# Nanobody mutations against a Paenibacillus ligase

Target, from Paenibacillus UDP-N-acetylmuramoylalanine--D-glutamate ligase: MTIYIEFCTSNSYFGTDQALQKLEGQYDCQVIEYGCLTSCGQCYLMPFAYVDGDWVEAPTAEELYDKICRRLEALAEGREPED

Starting nanobody: QVQLQESGGGLVAAGGSLRLSCAASGNVDSIKDMGWYRQAPGKERELVASILSSGVTRYADSVKGRFTISRDNAKNTVYLAMASLKPEDTAVYYCAASTKIILAERLSREEAWDYWGQGTQVTVSS

Predicted complex (target, then binder):
């Protein structure tokens, strides 16, 4: 099945939507936006997403993107994600 | 806008060797992963070998130790060296390419690959 990268609409405050949409052009994945993915307070605290159900977070949307890229590259090679 | 052209197929006796080539043309800078599939008569297409943009290779269990995939980025060509061929290896062999990095669990899915060659026949006589 396709791997999903799930983020929350309110997290777009940090630019998460713009950062993560680029992943679909580079990786065989789908980026999905939800209105409420967790407790609403978390959506305003920092950039985050679920990658195939695993929570990934970072201080900026750019760092989140890089972190997710490293995770996806490990999965492409059959390696365990470092985070 | 990528074209793939396979070559090197033919008739070979069991225990013999062949080397398939797949030359890519067009927008070749967009290619990430490449692979070889095969389809025997009356069977579904199956992944034989893949080579990721990172250089990591993977093989179907049925060909492990006998087949080697390699890639020449300067020529935009991927190769499949086939040794110790068996009649069961008889199939049309297809080259495939993707513009996206494919996750390991999806490499065997035809839908993950953007471009396909027209195929080259390999026939292994007993």
């Amino acid at each position: 099945m396709t791997i999903y990268i799930e983020f929350c609409t309110s997290n777009s405050y940090f630019g998460t939507d713009q950062a993560l949409q680029k992943l679909e052009g580079q990786y065989d994945c789908q980026v999905i936006e939800y209105g409420c993915l967790t407790s609403c307070g978390q959506c305003y605290l920092m950039p985050f997403a679920y990658v195939d159900g695993d929570w990934v977070e970072a201080p900026t949307a750019e760092e989140l993107y890089d972190k997710i890229c490293r995770r996806l590259e490990a999965l492409a090679e059959g390696r365990e994600p470092e985070d | 806008q990528v074209q793939l052209q396979e070559s090197g197929g033919g008739l070979v006796a069991a225990g013999g060797s062949l080397r398939l080539s797949c030359a890519a043309s067009g927008n070749v800078d967009s290619i990430k992963d490449m692979g070889w599939y095969r389809q025997a008569p009356g069977k579904e297409r199956e992944l034989v070998a893949s080579i990721l943009s990172s250089g990591v290779t993977r093989y179907a269990d049925s060909v492990k130790g006998r087949f080697t995939i390699s890639r020449d980025n300067a020529k935009n060509t991927v190769y499949l060296a086939m040794a110790s061929l068996k009649p069961e290896d008889t199939a049309v062999y297809y080259c495939a390419a993707s513009t996206k990095i494919i996750l390991a669990e999806r490499l065997s899915r035809e839908e993950a690959w953007d471009y396909w060659g027209q195929g080259t026949q390999v026939t292994v006589s007993s």

The target's site combined loop residues (Met1 to Ile3, Tyr27 to Cys29, Asp52, Gly78) with helical ones (Glu24 to Gln26, Leu72, Glu73, Leu75 to Glu77). The nanobody, numbered sequentially, met it with CDR2 and CDR3. All structures and binding outcomes were computed rather than measured. Each trial mutated the incumbent, the best design up to that point.

## Trial 1: I102S and L103P

It would seem from the prediction that I102S with L103P, both in CDR3, left affinity about where it was. Ile102 had grazed the target's Asp28 and Ala76, whereas serine hydrogen-bonded to Asp28. Leu103 had rested against the target's Ile3, Leu72, Leu75 and Ala76; proline kept only Ile3. The new bond may have offset the lost packing. Neither mutation was kept.

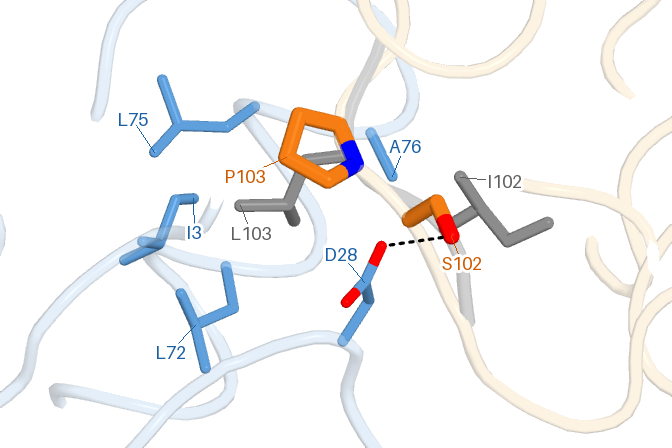
I102S and L103P beside target Ile3, Asp28, Leu72, Leu75 and Ala76, with old side chains gray, new ones orange and target residues blue. In every panel, a dashed line is a polar contact in that particular model; only those that persist from model to model count as bonds in the text.

## Trial 2: T99A and L103W

Predicted binding under T99A and L103W was impaired, and both were dropped. The variant could not be placed reliably. Binder Thr99 had only brushed the target's Gly25, so tryptophan overfilling Leu103's hydrophobic patch was the likelier, though unproven, cause.

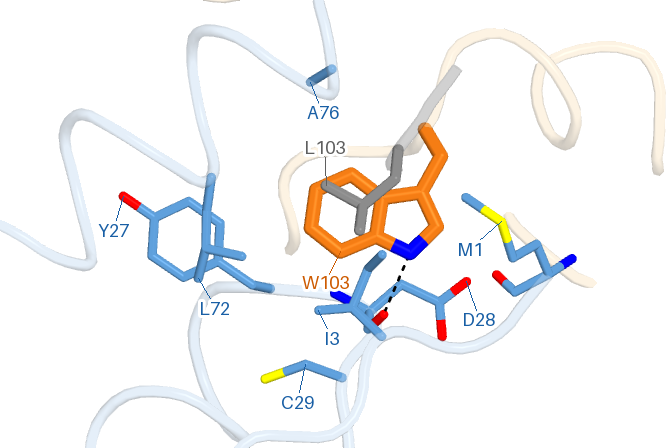
L103W near target Ile3, Tyr27, Leu72 and Ala76.

## Trial 3: I101P and A104L

Relative to the incumbent, I101P with A104L was predicted to bind worse and was discarded. No dependable pose emerged. Binder Ile101 had made backbone hydrogen bonds with the target's Gln26 and Asp28, and Ala104 with its Leu75. Proline lacks an amide hydrogen and could have broken the pairing at 101, although leucine's share was unknown.

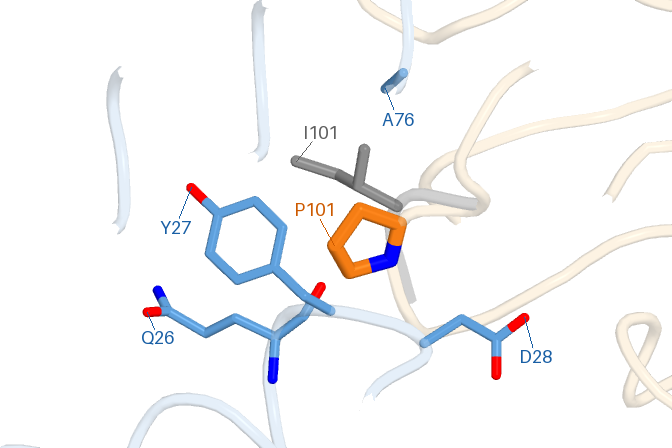
I101P laid onto the earlier pose, beside target Gln26, Tyr27 and Asp28.

## Trial 4: L103F and A104W

Modeling suggested that, upon L103F and A104W, the binder gained affinity, and this became the incumbent. Phe103 kept leucine's partners and added the target's Tyr27, Asp28 and Cys29. Trp104 retained the backbone bond to Leu75 while lying against Ala76, Glu77 and Gly78. Both rings plausibly buried more surface, though this trial could not divide the credit.

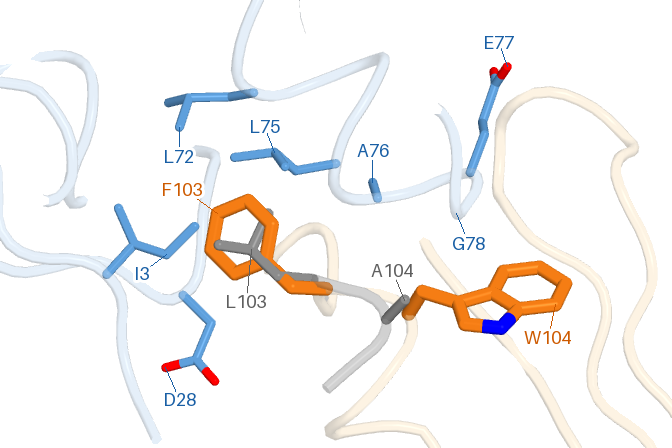
L103F and A104W among target Ile3, Asp28, Leu72 and Leu75 to Gly78.

## Trial 5: L52D and K100G

L52D with K100G was predicted to be strongly detrimental to binding and was rejected. The pose became uncertain. Binder Leu52, in CDR2, had leaned on the target's Glu77, which aspartate might repel. Binder Lys100 had hydrogen-bonded to the target's Glu24 backbone and run along Gln26, Tyr27 and Asp28, a reach glycine lacks.

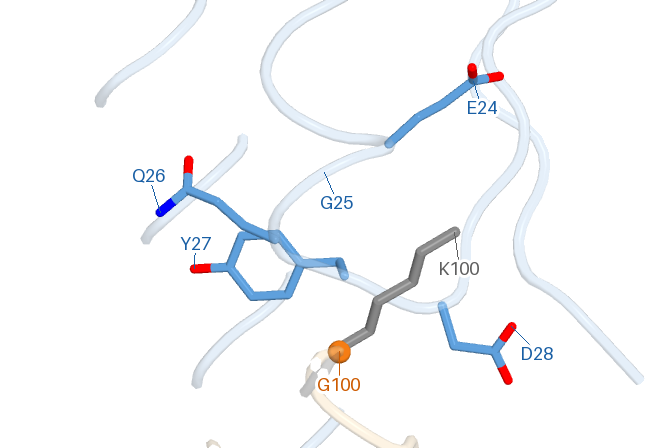
K100G laid onto the earlier pose, beside target Glu24 to Asp28.

## Trial 6: K100Y

Carrying K100Y, the binder formed a far weaker predicted interaction than the incumbent, which stayed. No trustworthy complex was obtained. Tyrosine offered bulk but, like glycine, no charge, suggesting that this acidic stretch of the target suited lysine's flexible chain and positive tip.

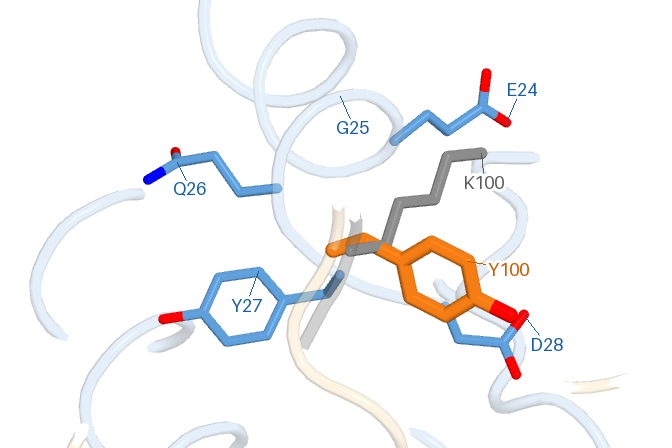
K100Y laid onto the earlier pose, beside target Glu24 to Asp28.

## Trial 7: I101L

It would seem that I101L left predicted affinity much lower, and it was not kept. The variant had no well-defined pose. Ile101 had lain against the target's Tyr27 while pairing with the neighboring backbone. Leucine is similarly sized and hydrophobic, so shape probably mattered: isoleucine's beta-branching favors an extended backbone.

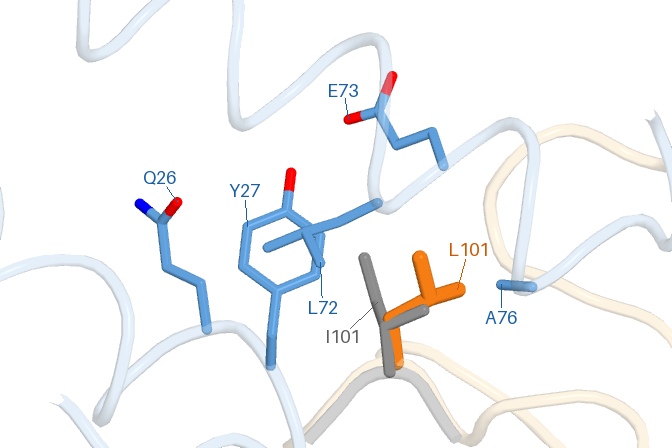
I101L near target Gln26, Tyr27, Leu72 and Ala76.

## Trial 8: F103Q

Modeled binding under F103Q was impaired, so phenylalanine stayed. The variant's placement was unreliable. A polar amide was presumably a poor substitute for the ring among the target's Ile3, Tyr27, Leu72 and Leu75.

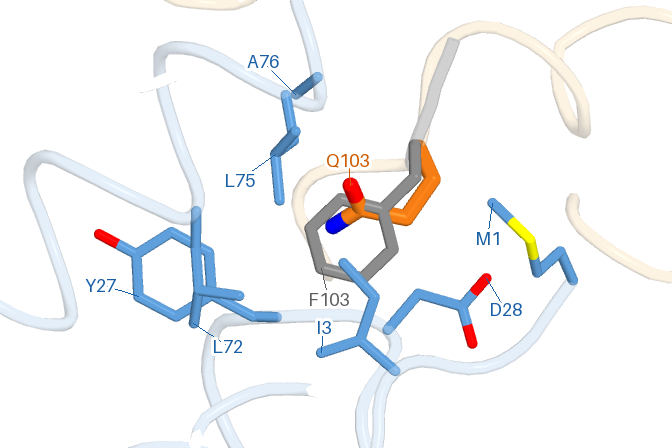
F103Q near target Ile3, Tyr27, Leu72 and Leu75.

## Trial 9: I101R and R106K

Relative to the incumbent, I101R with R106K was expected to bind far worse, and both were set aside. No credible pose was found. Arginine replaced the branched side chain beside the target's Tyr27, while lysine altered the binder's Arg106 salt bridge partner for target Asp28. Lysine kept the charge, making position 101 the stronger suspect.

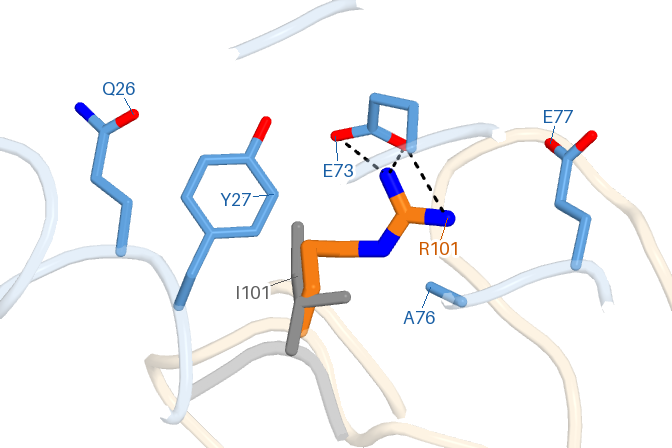
I101R near target Gln26, Tyr27, Glu73 and Ala76.

## Trial 10: L52R and I101L

Modeling suggested that, upon L52R and I101L, the binder lost much of its affinity, and the incumbent stood. The pose was unresolved. Arginine might have complemented the target's Glu77, but I101L alone had already caused a large predicted loss, so little could be learned about L52R.

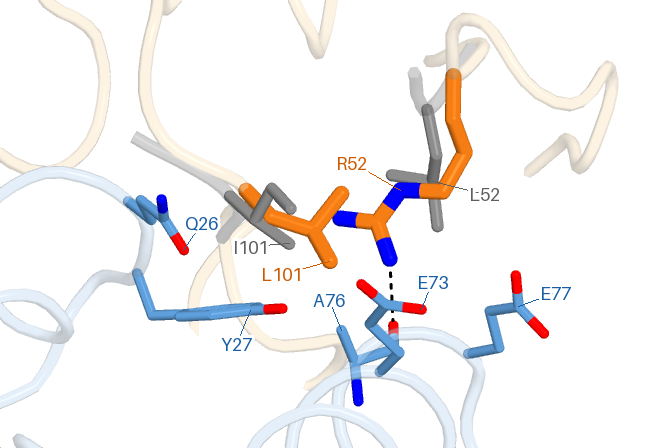
L52R and I101L near target Gln26, Tyr27, Ala76 and Glu77.

## Trial 11: S53H

S53H was predicted to be beneficial for binding and joined the incumbent. Binder Ser53, in CDR2, had made no consistent target contact, whereas histidine hydrogen-bonded to the target's Glu73. The longer side chain apparently spanned a gap that serine could not.

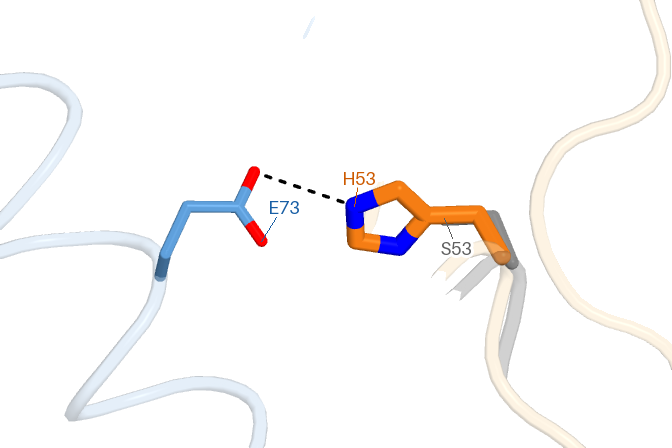
S53H beside target Glu73.

## Trial 12: F103L

Carrying F103L, the binder formed a weaker modeled interaction than the incumbent, so the reversion was dropped. Leucine held the target's Ile3, Leu75 and Ala76 but lost Tyr27, Asp28, Cys29 and Leu72. Binder Trp104 also lost a backbone bond it had by then formed with Ala76, though Arg106 gained packing against Asp28. This isolated a contribution from Phe103, probably through fuller coverage of the patch.

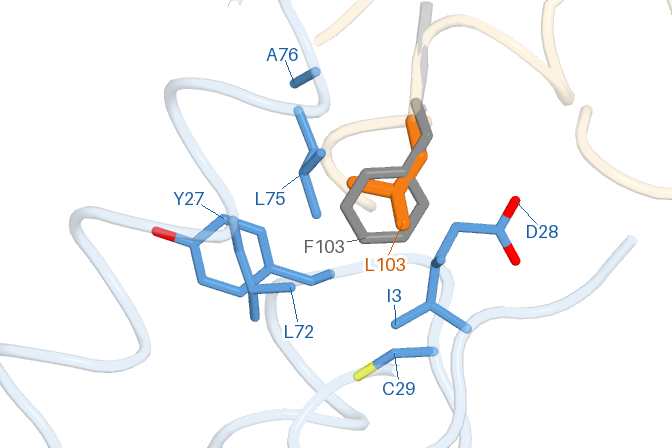
F103L among target Ile3, Tyr27 to Cys29, Leu72, Leu75 and Ala76.

## Trial 13: I101V and F103R

It would seem that I101V with F103R left computed affinity far lower, and neither was kept. Valine, also beta-branched, preserved isoleucine's backbone bonds and Tyr27 contact. Arg103 formed a salt bridge with the target's Asp52 but retained only Ile3 of the ring's partners, and binder Trp104 lost its bond to Ala76. The contacts pointed to arginine, whose salt bridge apparently could not replace hydrophobic packing.

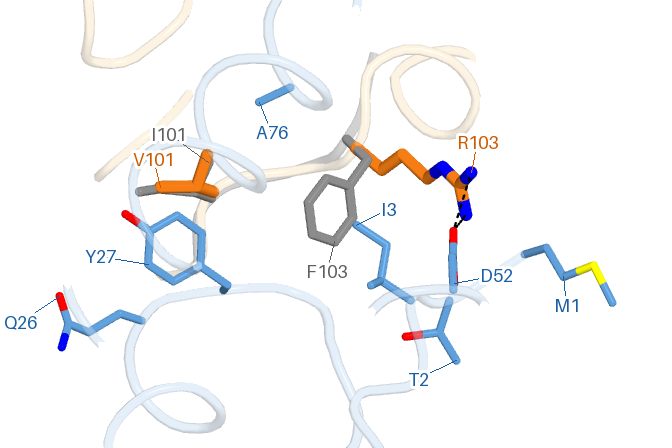
I101V and F103R near target Ile3, Gln26, Tyr27, Asp52 and Ala76.

## Trial 14: S54T and I101K

Predicted binding under S54T and I101K was severely impaired, and both were discarded. The complex could not be modeled with confidence. Binder Ser54 had hydrogen-bonded to the target's Glu77, as threonine still could in principle. Long, unbranched lysine at 101 seemed the likelier problem, though it was not tested alone.

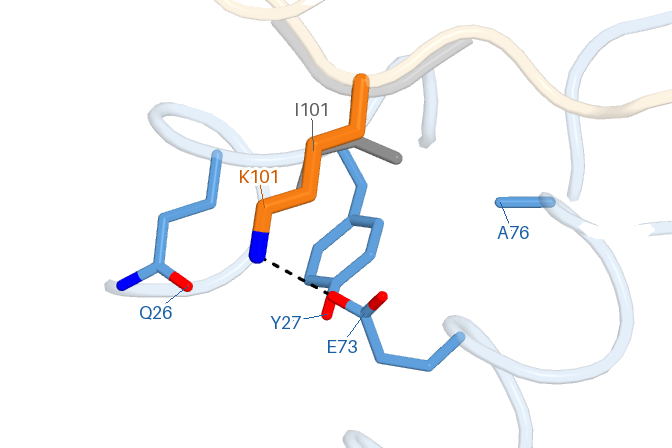
I101K near target Gln26, Tyr27, Glu73 and Ala76.

## Trial 15: E105R and A112V

Relative to the incumbent, E105R with A112V was predicted to bind better, and both were carried forward. Neither original CDR3 residue had held a steady contact. Arg105 hydrogen-bonded to the backbone of the target's Met1 and Thr2, lay against Met1 and Ile3, and formed a salt bridge with its Asp52. Val112 merely skimmed Asp28. Binder Arg106 gained contact with Thr2, while Trp104 lost packing against Ala76. Charge reversal beside an acidic target was the likely explanation, although it was not isolated.

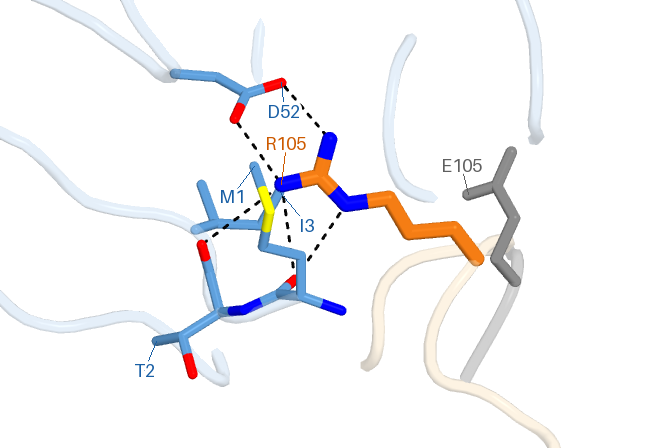
E105R beside target Met1, Thr2, Ile3 and Asp52.

## Trial 16: S30D and D114N

Modeling suggested that, upon S30D and D114N, the binder roughly retained its affinity, and the incumbent was unchanged. Neither position 30 in CDR1 nor 114 in CDR3 engaged the target steadily before or after, consistent with both lying outside the interface.

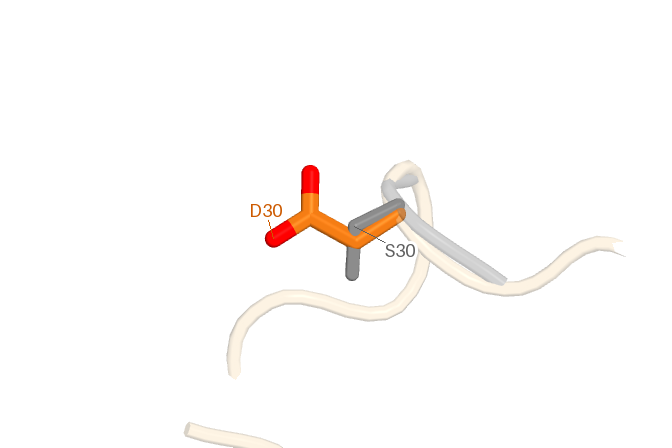
S30D, with no target residue close enough to be drawn.

## Trial 17: S54E and I101Y

S54E with I101Y was predicted to be highly detrimental to binding and was rejected. No reliable arrangement emerged. Glutamate put a negative charge where binder Ser54 had bonded to the target's Glu77, and tyrosine put a large ring in Ile101's place beside Tyr27. Repulsion, crowding or both could have been responsible.

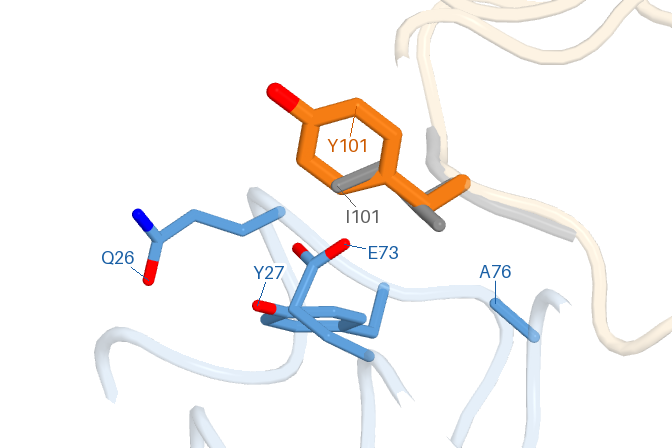
I101Y laid onto the earlier pose, near target Gln26, Tyr27, Glu73 and Ala76.

## The final design

The best design overall came from trial 15 and carried S53H, L103F, A104W, E105R and A112V. It was predicted to bind far better than the start, with moderate confidence in the modeled interface.

Final sequence: QVQLQESGGGLVAAGGSLRLSCAASGNVDSIKDMGWYRQAPGKERELVASILHSGVTRYADSVKGRFTISRDNAKNTVYLAMASLKPEDTAVYYCAASTKIIFWRRLSREEVWDYWGQGTQVTVSS

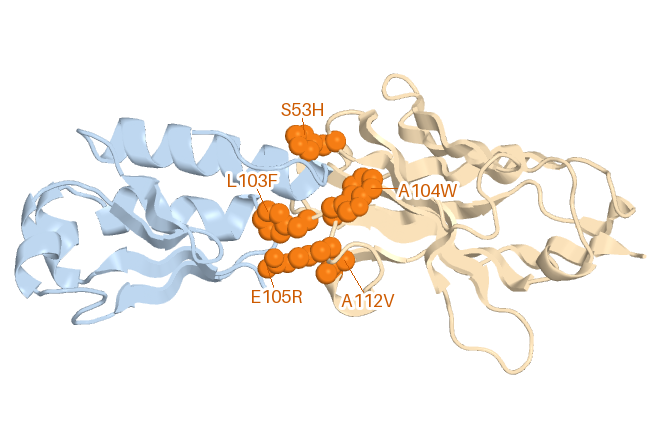
The whole final complex, with the target pale blue, the binder pale orange and side chains that differ from the start as orange spheres.

## What this target wants from a binder

The predictions favored a hydrophobic CDR3 center flanked by positive charges. Binder Ile101 paired with the backbone of the target's Gln26 and Asp28. Every variant replacing it fared worse, although only leucine was tested alone and valine kept the contacts. Position 103 favored phenylalanine against the target's Ile3, Tyr27, Leu72 and Leu75. Trp104, introduced alongside it, covered Glu77 and Gly78 and bonded to the backbone of Leu75 and Ala76.

Around that center, the models favored binder Lys100 by the target's Glu24, Arg105 by its Asp52 and amino terminus, and Arg106 by its Asp28. In CDR2, His53 and Ser54 hydrogen-bonded to the target's Glu73 and Glu77, with Leu52 and Val56 resting against the latter.

The predictions argued against replacing Lys100, putting unbranched or bulky residues or even leucine at 101, and putting polar or charged residues at 103. More tentatively, since these changes came only in pairs, they disfavored tryptophan at 103 and acidic residues at binder positions 52 and 54, facing the target's Glu77.